Side-chain swaps in an antibody Fv modelled against a fructose-specific EIIA component

The target was the PTS system fructose-specific EIIA component from Bacillota.

Target sequence: MAMFTINNMNMNLEGHTQAEILVSLAELATSLNLVVDRDSLVKDYQEREQESTTGFGNGIAIPHAKSNNVKTAAILFGRSTTDIEWQSLDGKPVNTFISLLVPANEGDVHLKLLAQLSRKLVHQDFVEILKRGDTREVLEIINQAIS

Starting Fv, with the heavy (HC) and light (LC) chains each numbered sequentially: VH: EVQLVESGGGLIQPGGSLRLSCAASGLSYEPLLSSWVRQAPGKGLEWVSVIFPEGDTGYADSVKGRFTISRDNSKNTLYLQMNSLRAEDTAVYYCARVDIFEESWGQGTLVTVSS VL: DIQMTQSPSSLSASVGDRVTITCQASQDISNSVNWYQQKPGKAPKLLIYDASNLQTGVPSRFSGSGSGTDFTFTISSLQPEDIATYYCQQTRDYTETFGQGTRLEIK

Modelled complex:
Amino acid sequence: MAMFTINNMNMNLEGHTQAEILVSLAELATSLNLVVDRDSLVKDYQEREQESTTGFGNGIAIPHAKSNNVKTAAILFGRSTTDIEWQSLDGKPVNTFISLLVPANEGDVHLKLLAQLSRKLVHQDFVEILKRGDTREVLEIINQAIS
Amino acid sequence: EVQLVESGGGLIQPGGSLRLSCAASGLSYEPLLSSWVRQAPGKGLEWVSVIFPEGDTGYADSVKGRFTISRDNSKNTLYLQMNSLRAEDTAVYYCARVDIFEESWGQGTLVTVSS
Amino acid sequence: DIQMTQSPSSLSASVGDRVTITCQASQDISNSVNWYQQKPGKAPKLLIYDASNLQTGVPSRFSGSGSGTDFTFTISSLQPEDIATYYCQQTRDYTETFGQGTRLEIK
């Protein structure tokens, strides 16, 4: 089963706040049958954000959950129509989201995905495709990063 | 620009313990990942450990169970606790970090494990 | 862990020569290879990321290519200041292993 497909993408996420964006990502995950239920995933997202921001910079956030509520490891991608406050490391708002969902017992997969994405997110050419690329360009570059 | 300075190296007997520190100065952004990499005298680079912003860690098999990577964000400092040291742990230890702007390396601190 | 086999272990070349160093990964790592230069007594410096991308500020005589398991690092015209040891590193997995290194000397 592919971890990231076109169905895992929402190029027009609904929401104007962090909480609303996390709900929208959880709705996407639920529609793909990746999680037990929407509200459990929202709580997982919120608990992770309380530990430290997932807003790593350049307008990008990586909201993620490693929990028993996740049935299957997957990546979601989204863009909001407005800038969202995320207490990002560079002090700037975000509008582009890569969400990692990993079952609680798959910590090695989680580390692998974090390492792969961290190594790409420092490069402006990768970030520009995430922020401005079309659906196929984003699908290709993310799958190249995590394959 | 971030500058990294390692400290805590020295001469220790086998079985001993040391804690290395890596202090970051300059812009104080949390890195996307932080690592320890070591180099035995006259030898190549060996990846040792990584820590991510949420606290998840990874280790090379050669140090698993003996070394612990950690950080103190209030001091902008990365640590490597090294226990049950062996002669093969003798190396210069570098800290490295990747953040939204660049990859940075310290200049290293020497750990010598010898009777 | 993913093993990186780097060759040659050392080489000597003249100023102006084309220099080629290779790395082979023990499994498909896509383009997830960095190349580093290390001068004696100094920390490594990143030259090439993701197999073929030149890091900002690095001279254009340095280049990299490859994908999958076979990767090549090239200096198109060797300069005296390029004397160093060069390392490949895989970044496909969080256990970011290095090749054994190639010591480059100028004749």
């Amino acid at each position: 089963m592919a971890m990231f497909t076109i169905n895992n993408m929402n190029m027009n996420l609904e929401g104007h706040t962090q909480a609303e964006i996390l709900v929208s990502l959880a709705e996407l995950a639920t529609s793909l049958n990746l999680v037990v239920d929407r509200d459990s995933l929202v709580k997982d997202y919120q608990e992770r954000e309380q530990e430290s921001t997932t807003g790593f910079g350049n307008g990008i956030a990586i909201p993620h959950a490693k929990s028993n509520n996740v049935k299957t490891a997957a990546i979601l991608f989204g863009r909001s129509t407005t800038d969202i406050e995320w207490q990002s490391l560079d002090g700037k708002p975000v509008n582009t989201f890569i969400s990692l969902l990993v079952p609680a017992n798959e910590g090695d997969v989680h580390l692998k995905l974090l390492a792969q994405l961290s190594r790409k997110l420092v490069h402006q050419d990768f970030v520009e495709i995430l922020k401005r690329g079309d659906t196929r360009e984003v699908l290709e570059i993310i799958n190249q990063a995590i394959s | 620009e971030v500058q990294l300075v390692e400290s805590g190296g020295g001469l220790i007997q086998p079985g001993g313990s040391l804690r290395l520190s890596c202090a970051a100065s300059g812009l104080s952004y949390e890195p996307l990942l932080s690592s320890w990499v070591r180099q035995a005298p006259g030898k190549g680079l060996e990846w040792v450990s990584v820590i991510f912003p949420e606290g998840d860690t990874g280790y090379a098999d050669s140090v698993k169970g003996r070394f612990t990577i950690s950080r103190d964000n209030s001091k902008n400092t990365l640590y490597l606790q090294m226990n049950s040291l062996r002669a093969e742990d003798t190396a210069v230890y570098y800290c490295a970090r990747v953040d939204i702007f660049e990859e940075s390396w310290g200049q290293g601190t020497l750990v010598t494990v010898s009777s | 862990d993913i093993q990186m086999t780097q060759s040659p272990s050392s080489l000597s070349a003249s100023v102006g020569d084309r220099v080629t160093i290779t790395c082979q990964a023990s499994q498909d790592i896509s383009n997830s290879v960095n190349w580093y230069q290390q001068k004696p007594g100094k920390a490594p410096k990143l030259l090439i990321y993701d197999a073929s991308n030149l890091q900002t500020g690095v001279p254009s005589r340095f280049s990299g290519s490859g994908s999958g398991t076979d990767f090549t690092f090239t200096i198109s015209s060797l300069q005296p200041e390029d004397i160093a040891t060069y390392y490949c590193q895989q970044t496909r997995d969080y256990t970011e292993t290095f090749g054994q290194g190639t010591r480059l000397e100028i004749k």

All structures and binding effects described here are model predictions, and experiments might show otherwise.

Trial 1. HC F52W and LC N31S were applied together to the starting design. HC F52, in CDR-H2, lay against the helical target residues L111, L114 and A115, while LC N31, in CDR-L1, formed a hydrogen bond with target K120. The double change was predicted to hurt binding and was dropped. The tryptophan met the same helical patch, but the serine only grazed K120. Nearby, HC L32 shifted from target S118 to V122, and LC R92 lost hydrogen bonds to target Q116 and Q144. Either the bulkier ring or the missing bond to K120 could have been responsible.

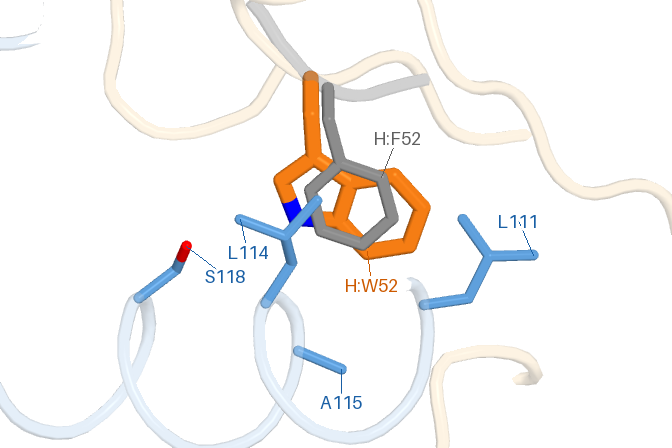
HC F52W beside target L111, L114, A115 and S118, with the old side chain in gray, the new one in orange and target residues in blue. In every panel, a dashed line is a polar contact in that particular model; some don't hold up in repeat predictions, and the text doesn't count them.

Trial 2. LC R92D reversed a charge in CDR-L3. The arginine had hydrogen-bonded to the backbone of target Q144, A145 and S147 at the C-terminus, and through its own backbone to target Q116. With this swap, the binder appeared in the model to bind the target more tightly, and it became the best design so far. The aspartate gave up the C-terminal contacts, kept the backbone bond and added a side-chain hydrogen bond to Q116. An acid may suit this spot because the target helix carries the positive charges of K112, R119 and K120.

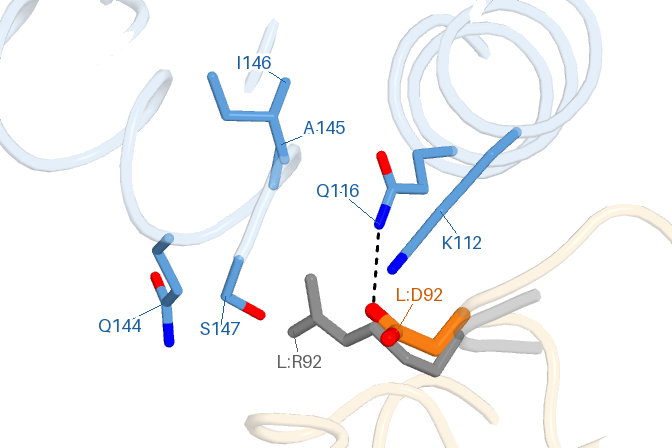
LC R92D with target K112, Q116 and the stretch from Q144 to S147.

Trial 3. HC F52R put a flexible, charged side chain where the phenyl ring had covered target L111, L114 and A115. When it was applied, predicted contact with the target weakened sharply, and the phenylalanine was retained. The arginine variant could not be placed reliably on the target, so no new contacts could be assigned. Burying a charge against leucine and alanine side chains, which cannot replace the water it sheds, was probably costly.

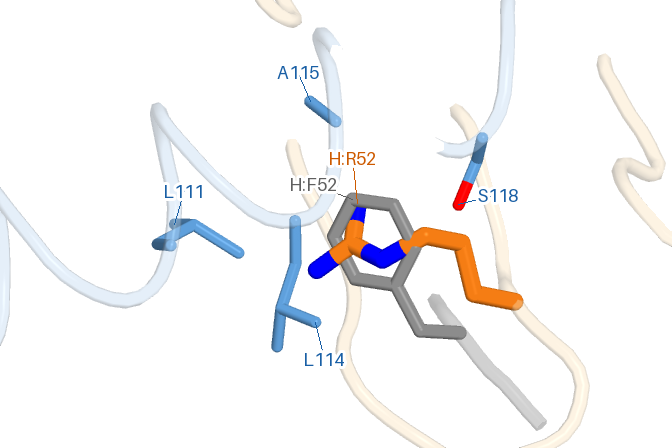
HC F52R with target L111, L114, A115 and S118.

Trial 4. HC V98L and HC F101N were combined in CDR-H3. The valine had rested against target V122, and the phenylalanine had no consistent partner on the target. Relative to the best design so far, the pair was predicted to be beneficial for binding, and both swaps were carried forward. The longer leucine reached target S118 and R119 as well as V122, whereas the asparagine only brushed V122. HC E30 also came to lie against target F56. Fuller coverage of the helix by leucine was a plausible reason, although removing the unengaged aromatic ring may also have contributed.

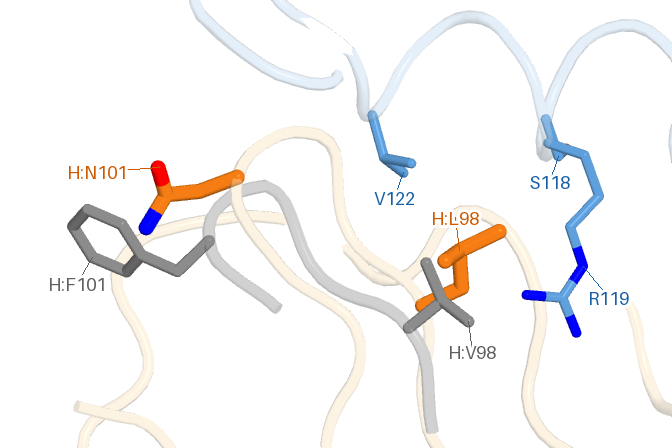
HC V98L and HC F101N with target S118, R119 and V122.

Trial 5. LC E96D shortened a CDR-L3 acid that formed a salt bridge with target R119. Predicted binding after this swap remained comparable, and the glutamate was kept. The aspartate made the same salt bridge, suggesting that the long, flexible arginine could meet a carboxylate at either reach.

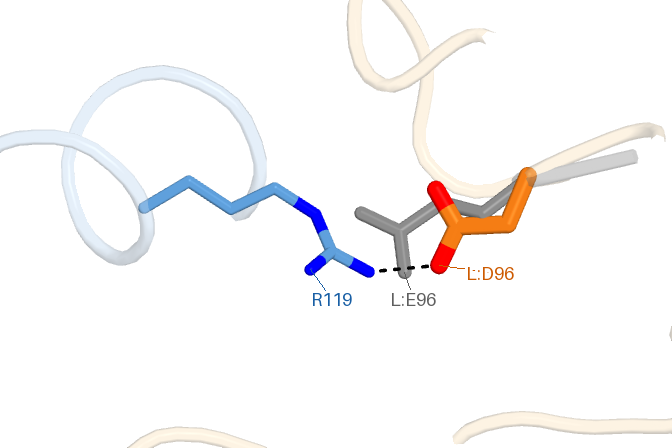
LC E96D with target R119.

Trial 6. LC S32D introduced an acid in CDR-L1, where the serine had made only glancing contact with target K120. On this swap, predicted binding stayed put, and the design was left as it was. The aspartate did form a salt bridge with K120. That lysine was already paired with LC D50, however, so a further acid may have gained little more than it cost in lost hydration.

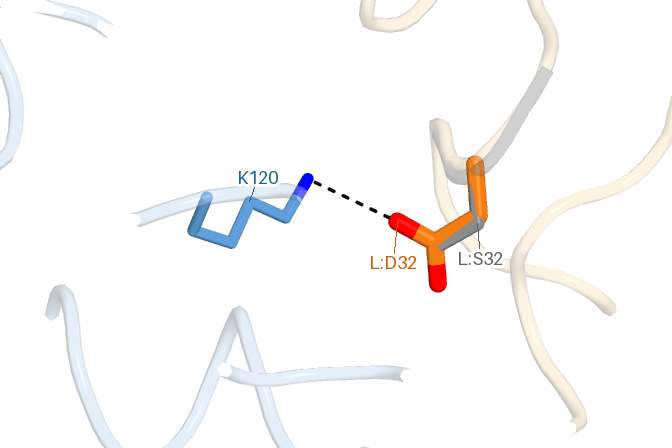
LC S32D with target K120.

Trial 7. HC F52Y added a hydroxyl to the ring that sat over target L111, L114 and A115. The change was predicted to be neutral for binding and was not adopted. Tyrosine preserved those contacts, although LC D93 lost touch with target K112. Set beside the arginine variant, this suggested that the shared six-membered ring supplied what the patch needed and that the hydroxyl was merely tolerated.

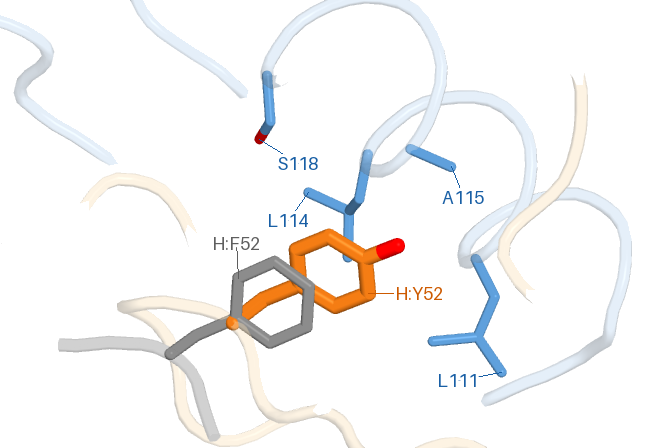
HC F52Y with target L111, L114, A115 and S118.

Trial 8. HC E54Y replaced a CDR-H2 glutamate that lay along target R48 and hydrogen-bonded to target H110. With the tyrosine, the binder appeared to bind just as tightly in the model, and the glutamate stayed. The ring met R48 and extended to target H64 and A65, hydrogen-bonding to the backbone of A65 in place of H110. One set of contacts seemed to compensate for the other, so a negative charge was apparently not essential here.

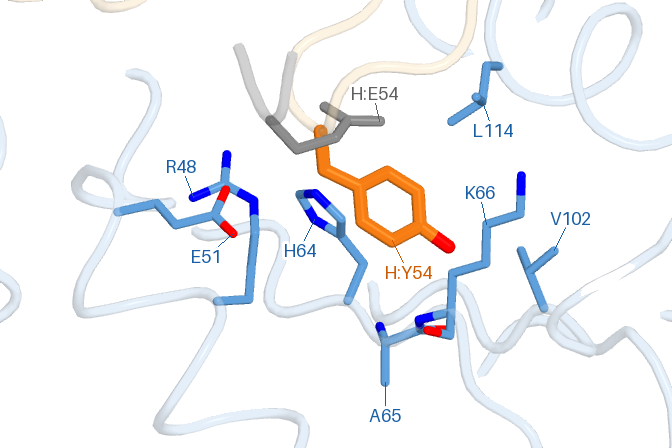
HC E54Y with target residues including R48, H64, A65 and K66.

Trial 9. HC L33P and HC I100L were tested together. HC L33, in CDR-H1, had lightly touched target A115 and S118, and HC I100, in CDR-H3, had leaned on the target loop at G57 and N58. When both were applied, contact with the target was expected to weaken, and neither was kept. The proline settled against S118, but the new leucine only skimmed target N58 and V122. HC E30 parted from target F56, and HC L32 from S118. Proline may have distorted CDR-H1, or the altered branching at position 100 may have fitted the loop poorly; the trial could not separate these effects.

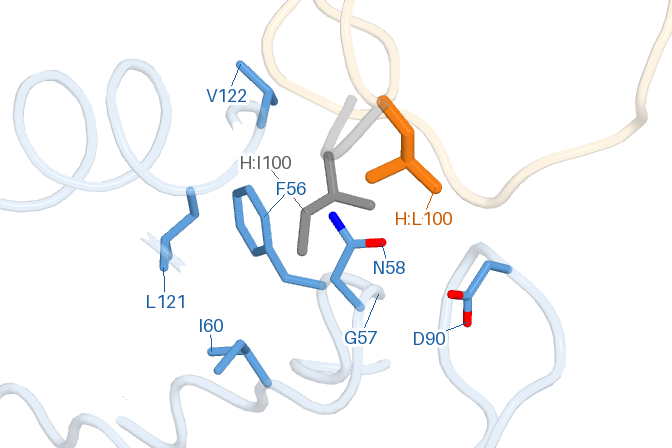
HC I100L with target residues including F56, G57, N58 and V122.

Trial 10. LC Y49Q and LC T91Q placed glutamines at a framework position that touched target H123 and a CDR-L3 position that touched target R119. Against the best design so far, the pair was predicted to be neutral for binding, and it was set aside. Each glutamine kept its predecessor's partner, and LC D50 gained a hydrogen bond to H123. Both sites seemed tolerant of a polar replacement, though opposing effects could have cancelled.

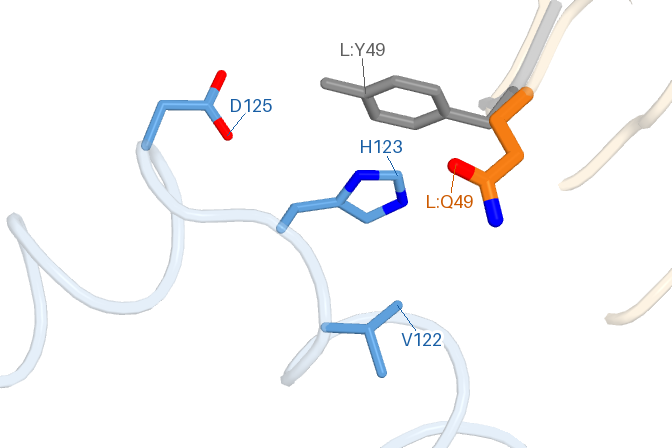
LC Y49Q with target V122, H123 and D125.

Trial 11. LC Y94F removed the hydroxyl from a CDR-L3 tyrosine that hydrogen-bonded to target D108 and lay against both D108 and L111. Computed binding after the swap remained comparable, and the tyrosine was retained. Phenylalanine kept the packing without the hydrogen bond. That bond was therefore probably worth little, as is common where water can serve as an alternative partner.

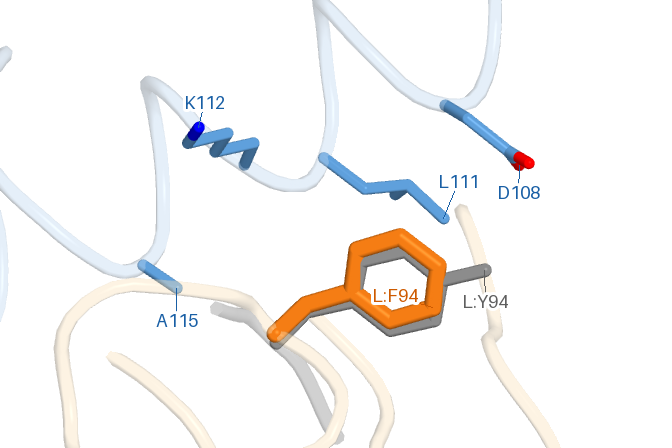
LC Y94F with target D108, L111, K112 and A115.

Trial 12. LC Y94T exchanged the same tyrosine, with its contacts to target D108 and L111, for a small, branched alcohol. For this swap, predicted binding went down, and the tyrosine again stayed. Threonine still touched L111 and made a backbone hydrogen bond to target R119, but it no longer reached D108. LC S32 gained a hydrogen bond to target K120 and LC E96 lay against R119, while LC D93 lost target K112. Since phenylalanine had been tolerated, the missing ring surface was the likeliest cause.

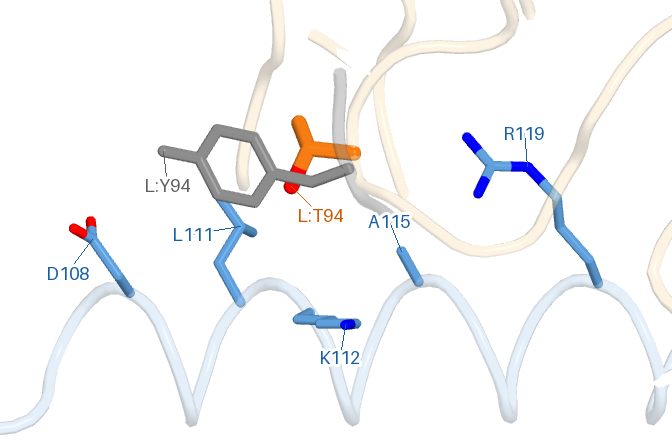
LC Y94T with target D108, L111, K112, A115 and R119.

Trial 13. HC L33Y was paired with HC N101G. Both original residues made only marginal contact, the leucine with target A115 and S118 and the asparagine with target V122. The combined change was predicted to hurt binding and was discarded. The tyrosine pressed against A115 and S118 and hydrogen-bonded to target R119, and the glycine formed a backbone-to-backbone hydrogen bond with target L121. Meanwhile, HC E30 lost target F56, and LC Y94 no longer rested on target D108. The local gains did not explain the outcome; crowding by tyrosine or a more mobile CDR-H3 were both possible.

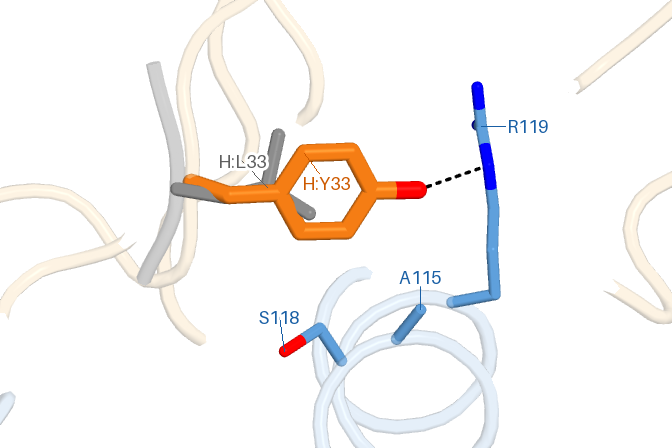
HC L33Y with target A115, S118 and R119.

Trial 14. HC L98E put an acid in place of the leucine that spanned target S118, R119 and V122. With it, the modelled binder appeared to bind far less tightly, and the leucine was kept. The glutamate made only slight contact with R119 and V122. HC N101 gained a backbone hydrogen bond with V122, but HC E103 lost its salt bridge to R119, HC Y29 left target D90, and HC E30 left target F56. Despite the neighbouring arginine, this site seemed to need a nonpolar side chain such as valine or leucine, and the added charge may have repelled HC E103.

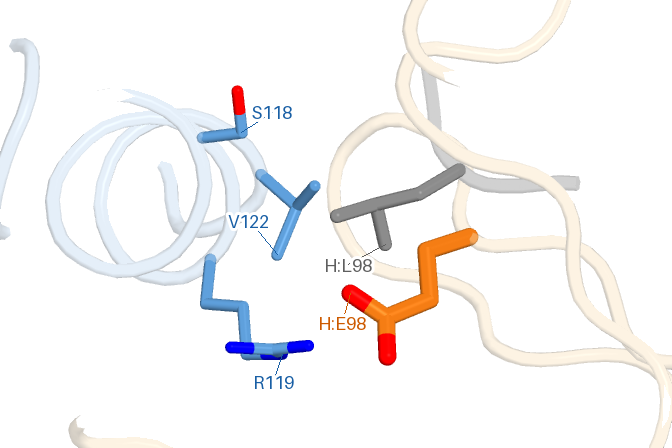
HC L98E with target S118, R119 and V122.

Trial 15. HC I100M replaced the branched isoleucine that met target G57 and N58 with a longer, unbranched side chain. When it was applied, contact with the target was expected to strengthen, and this variant became the best design so far. Methionine kept G57 and reached target F56, I60 and L121, although LC Y94 no longer lay against target D108. Its flexibility probably let it enter a hydrophobic recess between the loop and the helix that neither isoleucine nor leucine had reached.

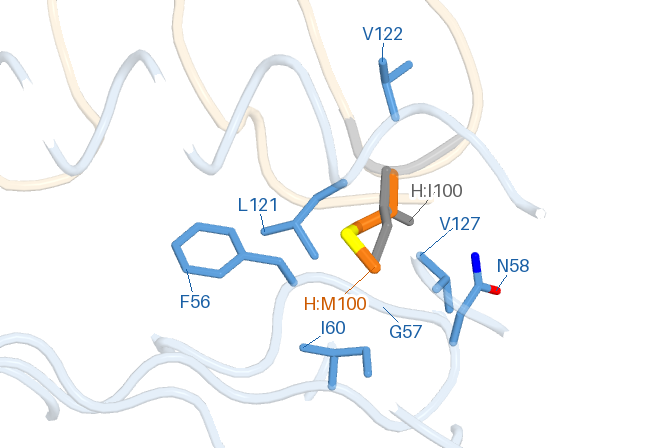
HC I100M with target residues including F56, G57, N58, I60 and L121.

Trial 16. HC E30P and HC E54D were made together. HC E30, in CDR-H1, had lain against target T53 and F56, while HC E54 touched target R48 and hydrogen-bonded to target H110. Relative to the best design so far, the pair was predicted to be strongly detrimental to binding, and it was rejected. The proline contacted target L89 instead, and the aspartate formed a salt bridge with R48 and a hydrogen bond to target H64 rather than H110. HC S28 lost its backbone hydrogen bond with target D90, HC Y29 lost target G57, and HC M100 lost target I60. This pattern suggested that proline had displaced CDR-H1, but a cost from the shorter acid could not be excluded.

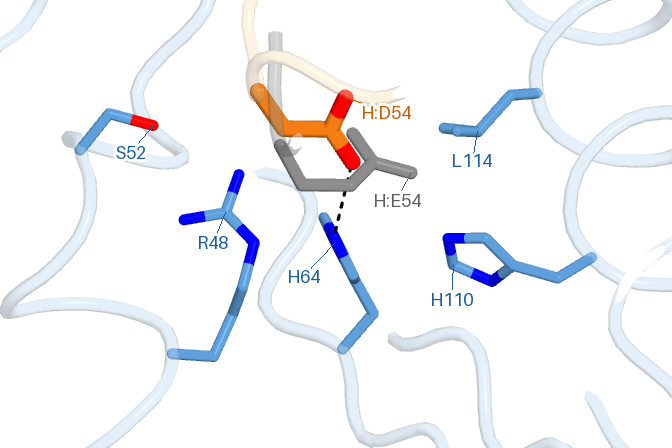
HC E54D with target R48, S52, H64, H110 and L114.

The best design overall was that of trial 15, which carried HC V98L, HC I100M, HC F101N and LC R92D. It was predicted to bind far better than the starting design, and its interface was modelled with confidence.

Final sequence: VH: EVQLVESGGGLIQPGGSLRLSCAASGLSYEPLLSSWVRQAPGKGLEWVSVIFPEGDTGYADSVKGRFTISRDNSKNTLYLQMNSLRAEDTAVYYCARLDMNEESWGQGTLVTVSS VL: DIQMTQSPSSLSASVGDRVTITCQASQDISNSVNWYQQKPGKAPKLLIYDASNLQTGVPSRFSGSGSGTDFTFTISSLQPEDIATYYCQQTDDYTETFGQGTRLEIK

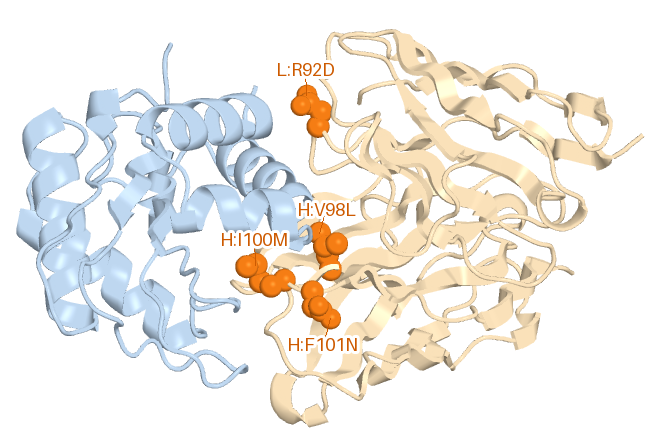
The whole final complex, with the target in pale blue, the binder in pale orange and the side chains that differ from the start as orange spheres.

For this target, the predictions favored nonpolar coverage of the helical surface from L111 to V122 and the adjacent F56 loop. That meant phenylalanine or tyrosine at HC 52 over target L111, L114 and A115, an aromatic ring at LC 94 beside target L111, leucine at HC 98 against target S118, R119 and V122, and methionine at HC 100 reaching target F56, I60 and L121. Among polar positions, they favored aspartate over arginine at LC 92, next to target Q116. The final model also paired HC E103 and LC E96 with target R119, LC D50 with target K120, and HC D56 with target K66, although an extra salt bridge to K120 brought no predicted gain.

The predictions argued most strongly against arginine at HC 52 and glutamate at HC 98, both charges on largely nonpolar patches, and also against losing the ring at LC 94. Proline at HC 30 or HC 33, tyrosine at HC 33 and tryptophan at HC 52 warranted caution, although each was seen only alongside another swap.